Nanobody design against a YdeI/OmpD-associated family protein

The target is a YdeI/OmpD-associated family protein from Candidatus Woesearchaeota archaeon.

Target sequence: MVTKDEAKRYLCDAAPEQCFWINNGPILKNIEELANALPGMAEDTFRHHVNNEKNDFSSWVRDVIGDQKLANELASSKNRDSALKKIRNRLNSLKKKAG

Starting nanobody, numbered sequentially along the chain: EVQLVESGGGLVQTGGSLRLSCTASGSISGFLEMGWYRQVPGTQYELVAGINSDGSLTYEDSVKGRFTISRDNAKNTLYLQMNSLKPEDTGMYYCAGVLIGSYTPSWGQGTQVTVSS

Here is the predicted structure of the unmutated complex.
Amino acid sequence: MVTKDEAKRYLCDAAPEQCFWINNGPILKNIEELANALPGMAEDTFRHHVNNEKNDFSSWVRDVIGDQKLANELASSKNRDSALKKIRNRLNSLKKKAG
Amino acid sequence: EVQLVESGGGLVQTGGSLRLSCTASGSISGFLEMGWYRQVPGTQYELVAGINSDGSLTYEDSVKGRFTISRDNAKNTLYLQMNSLKPEDTGMYYCAGVLIGSYTPSWGQGTQVTVSS
Repeated sequence: MVTKDEAKRYLCDAAPEQCFWINNGPILKNIEELANALPGMAEDTFRHHVNNEKNDFSSWVRDVIGDQKLANELASSKNRDSALKKIRNRLNSLKKKAG
Repeated sequence: EVQLVESGGGLVQTGGSLRLSCTASGSISGFLEMGWYRQVPGTQYELVAGINSDGSLTYEDSVKGRFTISRDNAKNTLYLQMNSLKPEDTGMYYCAGVLIGSYTPSWGQGTQVTVSS
């Protein structure tokens, strides 16, 4: 169960040197921006970050944002729509907890 | 661990020119994408000019036609040629890029550009 302080932390902006640079795309500062970027993301761009070798979104959420639960859920997501649904559900939960 | 080092900043009058340089401790060709960013104290970083991984160029609207980004792999250097400088261009200019296989940037320390009236 996530605490209020953890929820606030997971929603915060990353430091500039830890922001996610989408290949040929925008720079993401937080998980809400990731959710906003996914609907318009080209499949080639998604596959650059999520493929049989890696899931960069999962890694970033784990290592930079610090949300282990979301990172694990993203690691099992192999397409854009699945990833987006999981991120949106998590955002709603985190925002409710943070107040 | 790759370090980026900017140079070429300074004080210049309105209408003047500067050329910023950014060198990498490793090969600059190892960067998938690179760009120049600027910050005025108390503001967020803004992209000035970038070279995307597909080679295409991006410029902020306010610098289009005045600034030119280029990369010279033989000299291991990213450049920003800044012409027709305005006081609004004043700020700390940073080189940043993403290494092949990464998704977070390496940032330089910045070089100050000050444009006087």

The structures and binding effects described here all come from computed predictions, not from measurements.

Step 1. The D54P variant, altered in CDR2, is a weaker predicted binder than the starting design, which remains the parent sequence for the next replacement. Binder Asp54 rests against target Asn24 and hydrogen bonds to it through the backbone. Proline keeps the packing but loses that bond, and neighbouring Ser53 loses bonds to target Asn23 and Asn24. Proline's rigid ring and missing amide hydrogen probably disturb this polar network.

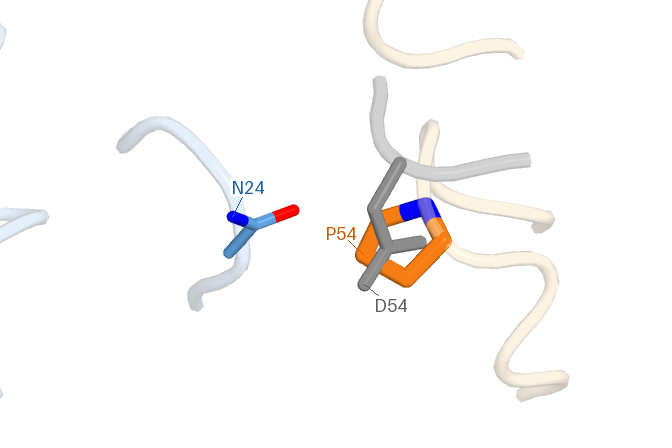
D54P beside target Asn24, with the old side chain in gray, the new one in orange and the target in blue. Throughout, dashed lines are the polar contacts of just the one model drawn; the description keeps to bonds found in a majority of the models.

Step 2. S53R, also in CDR2, is predicted to render the binder far less potent at binding. Binder Ser53 hydrogen bonds to target Asn23 and Asn24, whereas the arginine variant cannot be placed reliably on the target. A long, charged side chain probably cannot reproduce the close bonding of a small hydroxyl. Serine stays.

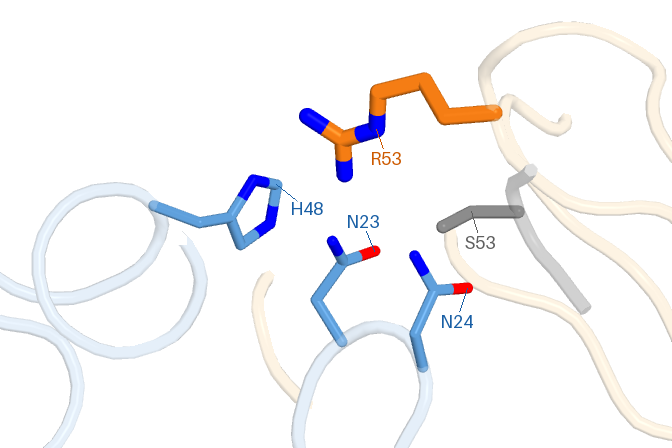
S53R with target Asn23, Asn24 and His48.

Step 3. The computed consequence of V98N, in CDR3, is a gain in complex formation. Both valine and asparagine lie against target Trp21, so the local contact does not explain the result. Elsewhere, binder Glu33 gains packing with target Asn23, and binder Pro105 and Trp107 with target Ile27. Some contacts lapse, including binder Tyr37 with Trp21 and the bond from binder Ser53 to Asn23. The benefit may come from this resettling of the interface. V98N enters the parent sequence.

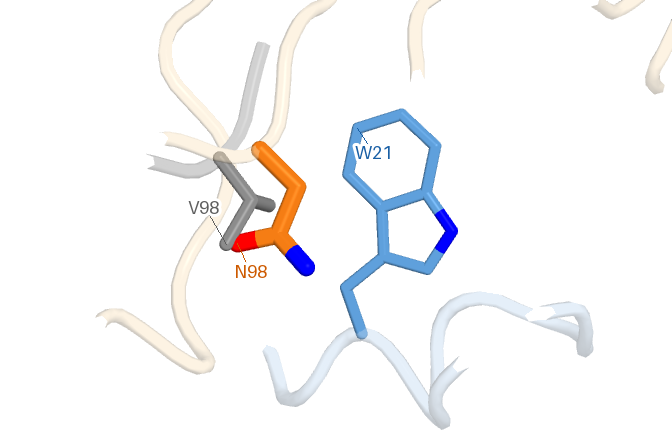
V98N beside target Trp21.

Step 4. Given G35Y in CDR1, predicted binding drops sharply. Binder Gly35 only grazes target Trp21, and with tyrosine no dependable complex emerges. A glycine near the target may look like a gap to fill, but here the absence of a side chain probably leaves room that Trp21 needs. Glycine is kept.

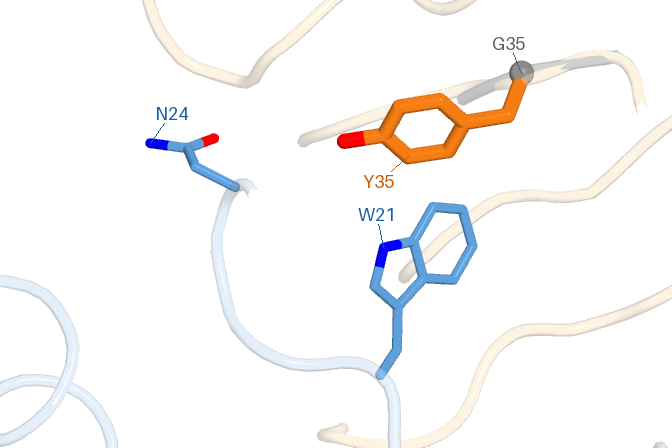
G35Y laid onto the parent's pose, with target Trp21 and Asn24.

Step 5. Carrying E33S in CDR1, the modelled complex appears far less stable than that of the parent sequence. Binder Glu33 lies against target Trp21 and Asn23 and hydrogen bonds to the backbone of Asn24. The serine variant has no convincing bound arrangement and is discarded. Although polar, serine is probably too short to supply both the packing and the bond.

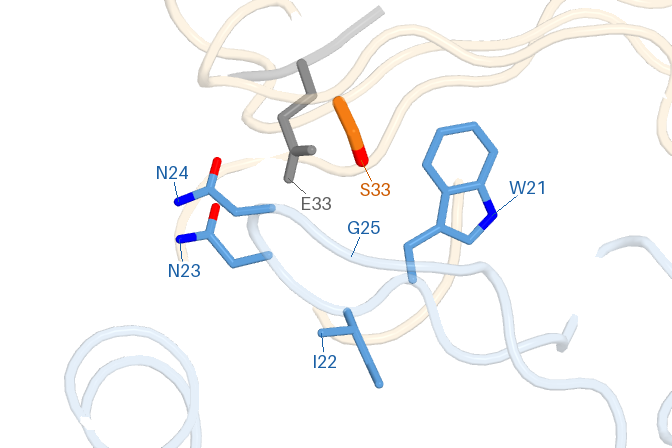
E33S with the target stretch from Trp21 to Gly25.

Step 6. Per the model, N98Q probably does not alter affinity for the target. The longer amide keeps this CDR3 position against target Trp21 and adds a hydrogen bond to its backbone, while binder Gln44 gains packing with target Lys29. Extra contacts need not bring a net benefit, perhaps because ordering and desolvating a flexible side chain has a cost. The parent sequence keeps Asn98.

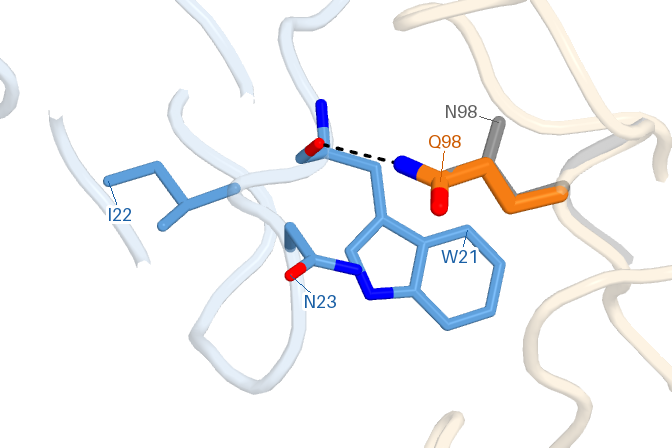
N98Q with target Trp21, Ile22 and Asn23.

Step 7. The CDR3 variant Y103W, set against the parent sequence, is a much weaker predicted binder. Binder Tyr103 nestles among target Phe20, Asp56, Ser59 and Trp60. It also forms a backbone-to-backbone hydrogen bond with Trp21 and bonds to the backbone of Trp60. With tryptophan the binder's placement becomes uncertain, suggesting that the fused rings are too large for this site. The replacement is dropped.

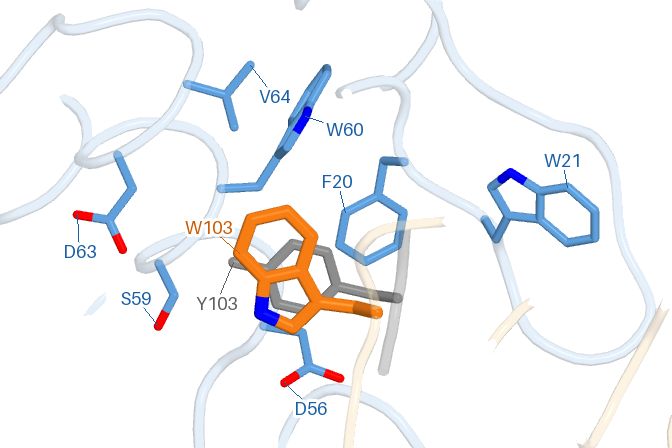
Y103W among target residues including Phe20, Trp21, Asp56, Ser59 and Trp60.

Step 8. P105R, in CDR3, is expected to make the binder far less potent at binding. Binder Pro105 sits against target Cys19, Trp21 and Ile27, a largely nonpolar patch, and the arginine variant yields no trustworthy complex. Arginine brings charge and bulk while releasing proline's restraint on the loop, and any of these could be responsible. Proline stays.

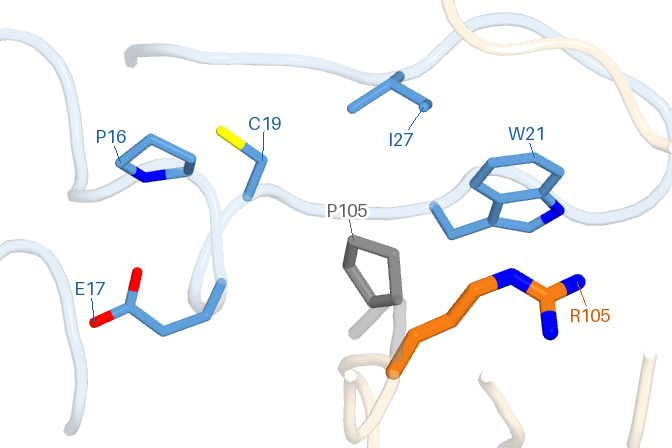
P105R with target Pro16, Glu17, Cys19, Trp21 and Ile27.

Step 9. For G97P, near the start of CDR3, the computed consequence is a large loss in complex formation. Binder Gly97 makes only glancing contact with target Trp21, and the proline variant has no reliable bound structure, so contacts explain little. The loop may need a backbone shape that glycine allows and proline forbids. The parent sequence is unchanged.

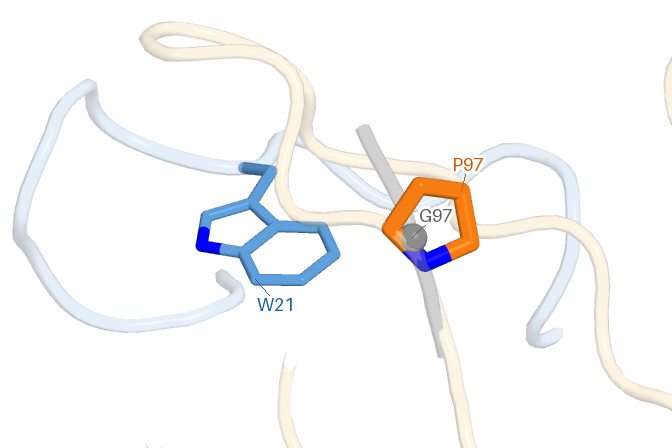
G97P superimposed on the parent's pose, beside target Trp21.

Step 10. With L32I in CDR1, predicted binding stays level. Leucine and isoleucine alike only brush target Asn23 and His48, although the variant gains a hydrogen bond from binder Glu33 to target Trp21. Exchanging similar hydrophobic side chains at such a lightly engaged position seems to matter little. Leu32 is retained.

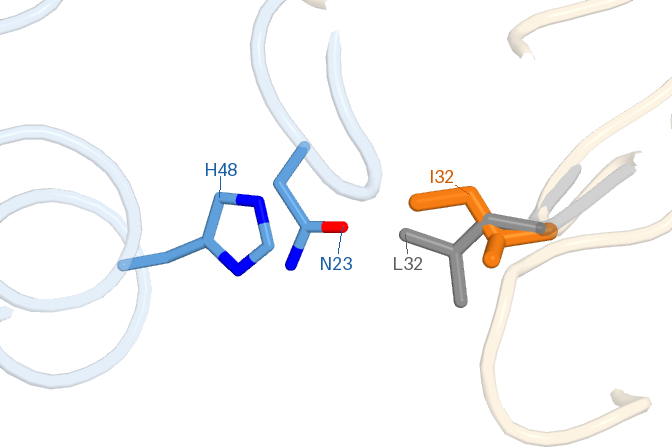
L32I with target Asn23 and His48.

Step 11. With P105L, the modelled complex appears much less stable than the parent's. Proline's packing against target Cys19, Trp21 and Ile27 gives way to an uncertain placement of the binder. Since leucine is nonpolar, charge cannot be the common explanation for this result and step 8. The compact ring, or its hold on the CDR3 backbone, is more likely what counts, and Pro105 is kept.

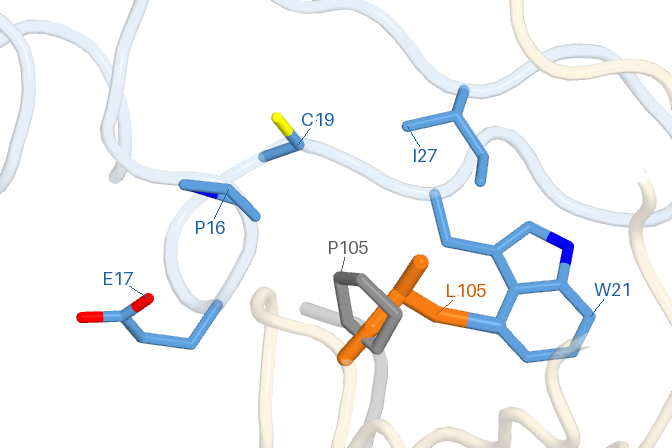
P105L with target Pro16, Glu17, Cys19, Trp21 and Ile27.

Step 12. According to the model, Y103T probably lowers affinity a great deal. No credible complex is found once threonine replaces the ring that meets target Phe20, Asp56, Ser59 and Trp60. Threonine offers a hydroxyl but presumably leaves much of the site empty. Together with step 7, this suggests a preference for a ring of about tyrosine's size. The parent sequence stands.

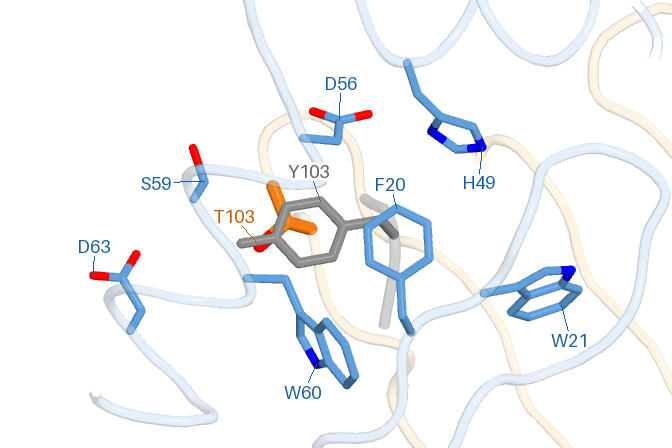
Y103T among target residues including Phe20, Asp56, Ser59 and Trp60.

Step 13. The variant combining S53P in CDR2 with N98R and Y103H in CDR3 is a far weaker predicted binder than the parent sequence. It alters the serine that bonds to target Asn24, the asparagine against target Trp21 and the ring beside target Phe20 and Trp60. Its bound arrangement is unresolved, and the loss cannot be assigned to any one replacement. None is carried forward.

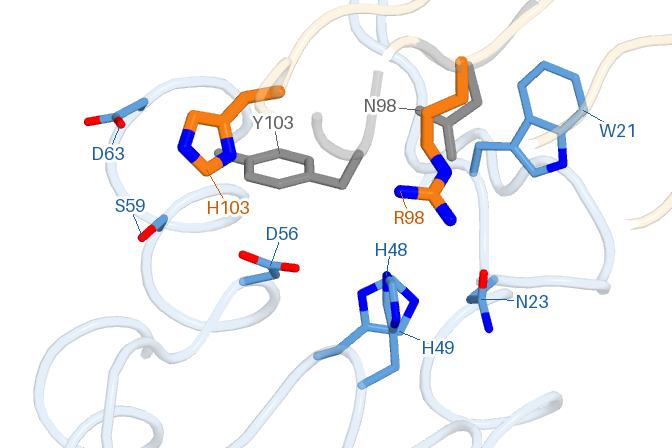
Y103H and N98R laid onto the parent's pose, with target residues including Trp21, Asn23, Asp56 and Ser59.

Step 14. E33Q, in CDR1, is predicted to render the binder more potent at binding. Glutamine keeps the packing with target Trp21 and the bond to the Asn24 backbone, gives up packing with Asn23, and adds a bond to the Ile22 backbone. Its amide can donate hydrogen bonds to backbone carbonyls, which a charged glutamate of similar reach cannot, and this may explain the gain. CDR2 also engages further: binder Asn52 meets target Asn24, Ser53 bonds to target Asn23, and the Asp54 backbone bonds to Asn24. E33Q joins V98N in the parent sequence.

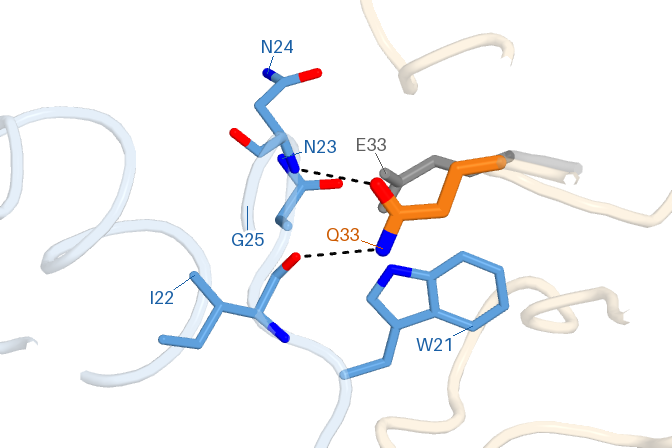
E33Q with the target stretch from Trp21 to Gly25.

Step 15. Together, G30R and Q33E in CDR1 and N52T in CDR2 bring a large computed loss in complex formation. Binder position 30 has no lasting target contact before or after. Glu33 lacks the bond to target Ile22, and Thr52 scarcely reaches target Asn24, where asparagine packs. Binder Ser53 also loses its bond to target Asn23, and Asp54 its hold on Asn24. Reversing step 14 probably contributes, but the shares of the other replacements are unknown. All three are discarded.

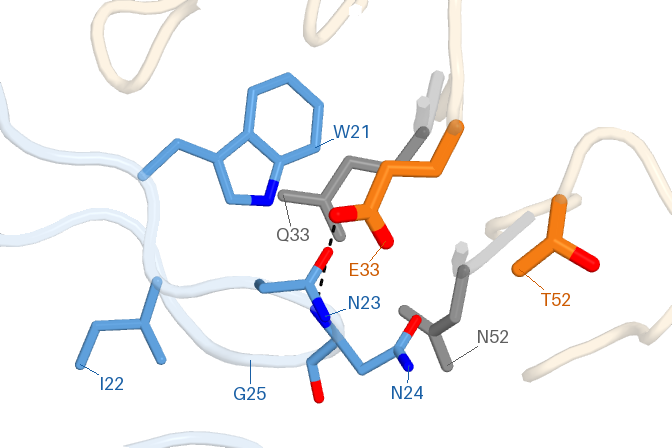
Q33E and N52T with target residues Trp21 through Gly25.

Step 16. Given N52A and L57I in CDR2 together with Y103F in CDR3, predicted binding rises. Binder Ala52 still lies against target Asn24, and position 57 makes no persistent contact in either form. Phe103 keeps the packing with target Phe20, Asp56, Ser59 and Trp60 and the backbone bond with Trp21, losing only the bond to Trp60. The tyrosine hydroxyl thus seems dispensable in this combination. No new contact explains the gain, and no single replacement can take the credit. All three enter the parent sequence.

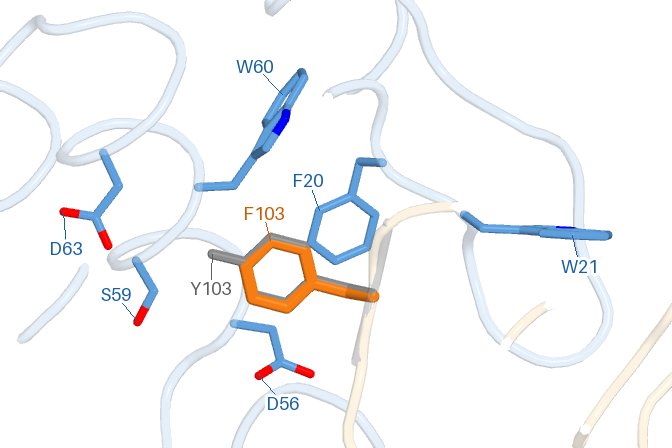
Y103F with target Phe20, Trp21, Asp56, Ser59, Trp60 and Asp63.

Step 17. Carrying D54Q, the modelled complex appears far less stable than that of the parent sequence. Binder Asp54 packs and bonds with target Asn24, while the glutamine variant finds no well-defined position on the target. Glutamine retains the backbone amide hydrogen that proline lacks in step 1, so aspartate's side chain seems to matter too, perhaps by shaping the CDR2 turn. Aspartate stays.

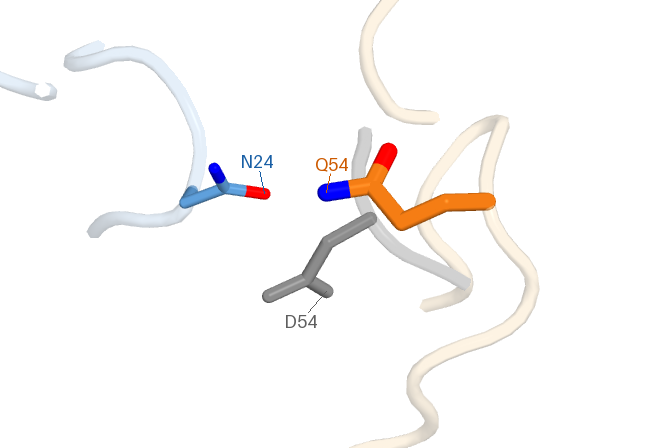
D54Q superimposed on the parent's pose, beside target Asn24.

Step 18. Per the model, T104N in CDR3 probably lowers affinity steeply. Binder Thr104 leans on target Gln18. Asparagine trades that contact for a hydrogen bond to the backbone of target Cys19, and binder Asp54 loses its packing with target Asn24. The branched threonine may help position the loop between Phe103 and Pro105 in a way the new bond cannot replace. Threonine is kept.

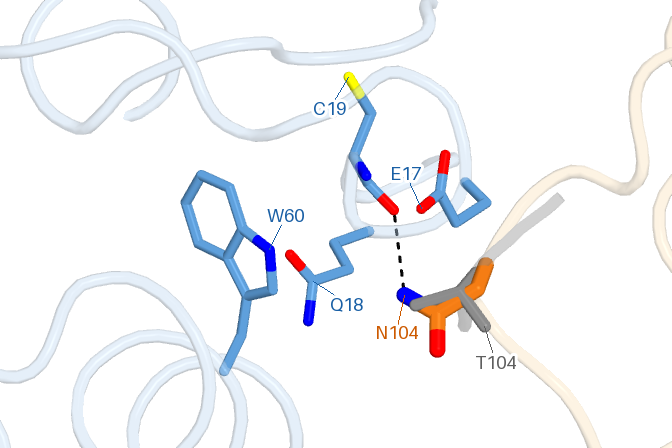
T104N with target Glu17, Gln18, Cys19 and Trp60.

Step 19. The CDR2 variant A52R, set against the parent sequence, is a far weaker predicted binder. Alanine, like asparagine before it, fits against target Asn24, but the arginine variant cannot be positioned with confidence. There is probably too little room here for a long, charged side chain, and the replacement is dropped.

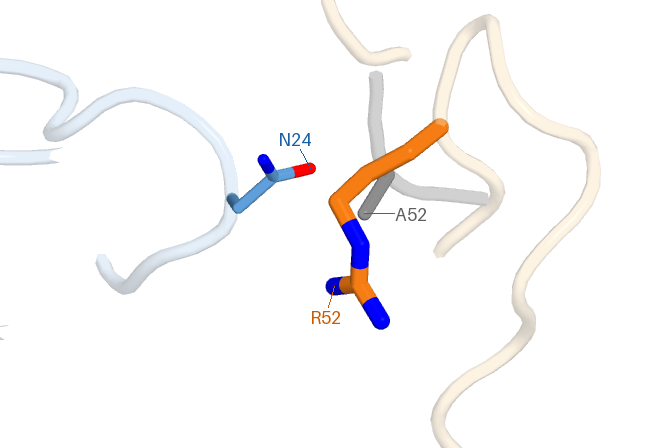
A52R laid onto the parent's pose, beside target Asn24.

The best design overall comes from step 16 and carries E33Q, N52A, L57I, V98N and Y103F. It is predicted to bind far better than the starting nanobody, and its interface is modelled with confidence.

Final sequence: EVQLVESGGGLVQTGGSLRLSCTASGSISGFLQMGWYRQVPGTQYELVAGIASDGSITYEDSVKGRFTISRDNAKNTLYLQMNSLKPEDTGMYYCAGNLIGSFTPSWGQGTQVTVSS

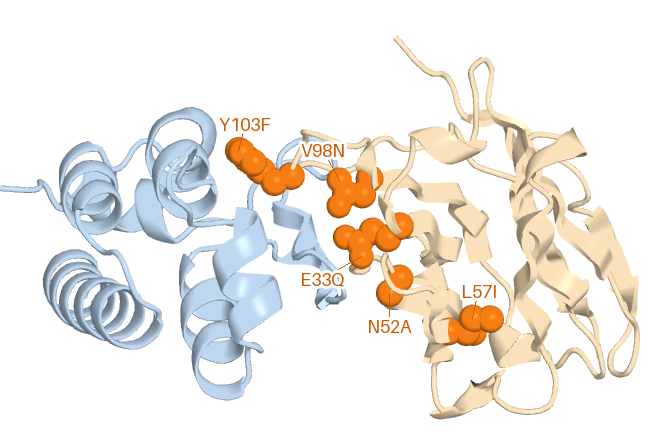
The whole final complex, with the target in pale blue, the binder in pale orange and the side chains that differ from the start as orange spheres.

The predictions favor a binder that surrounds target Trp21 without crowding it. Binder Gln33, Ala96, Asn98 and Pro105 supply the packing, with glycines close by at 35 and 97. Position 33 does best with a long, neutral amide that reaches the target backbone, and position 98 accepts either asparagine or glutamine. Position 103 calls for a six-membered aromatic ring, phenylalanine or tyrosine, against target Phe20, Asp56, Ser59 and Trp60, followed by threonine at 104 and proline at 105.

Around target Asn23 and Asn24, the predictions favor compact CDR2 residues, here Ala52, Ser53 and Asp54, with backbone groups free to hydrogen bond. Binder framework residues Tyr37, Gln44, Tyr45 and Trp107 extend the interface over target Asp13, Pro16, Glu17, Ile27 and Lys29, although their own preferences are untested.

The models argue against arginine at binder positions 52 and 53, proline or glutamine at 54, a short serine at 33, a bulky ring at 35, proline at 97, a much larger or smaller residue at 103, asparagine at 104 and the loss of proline at 105. On this surface, an added hydrogen bond seems to help predicted binding only when the side chain also suits the space.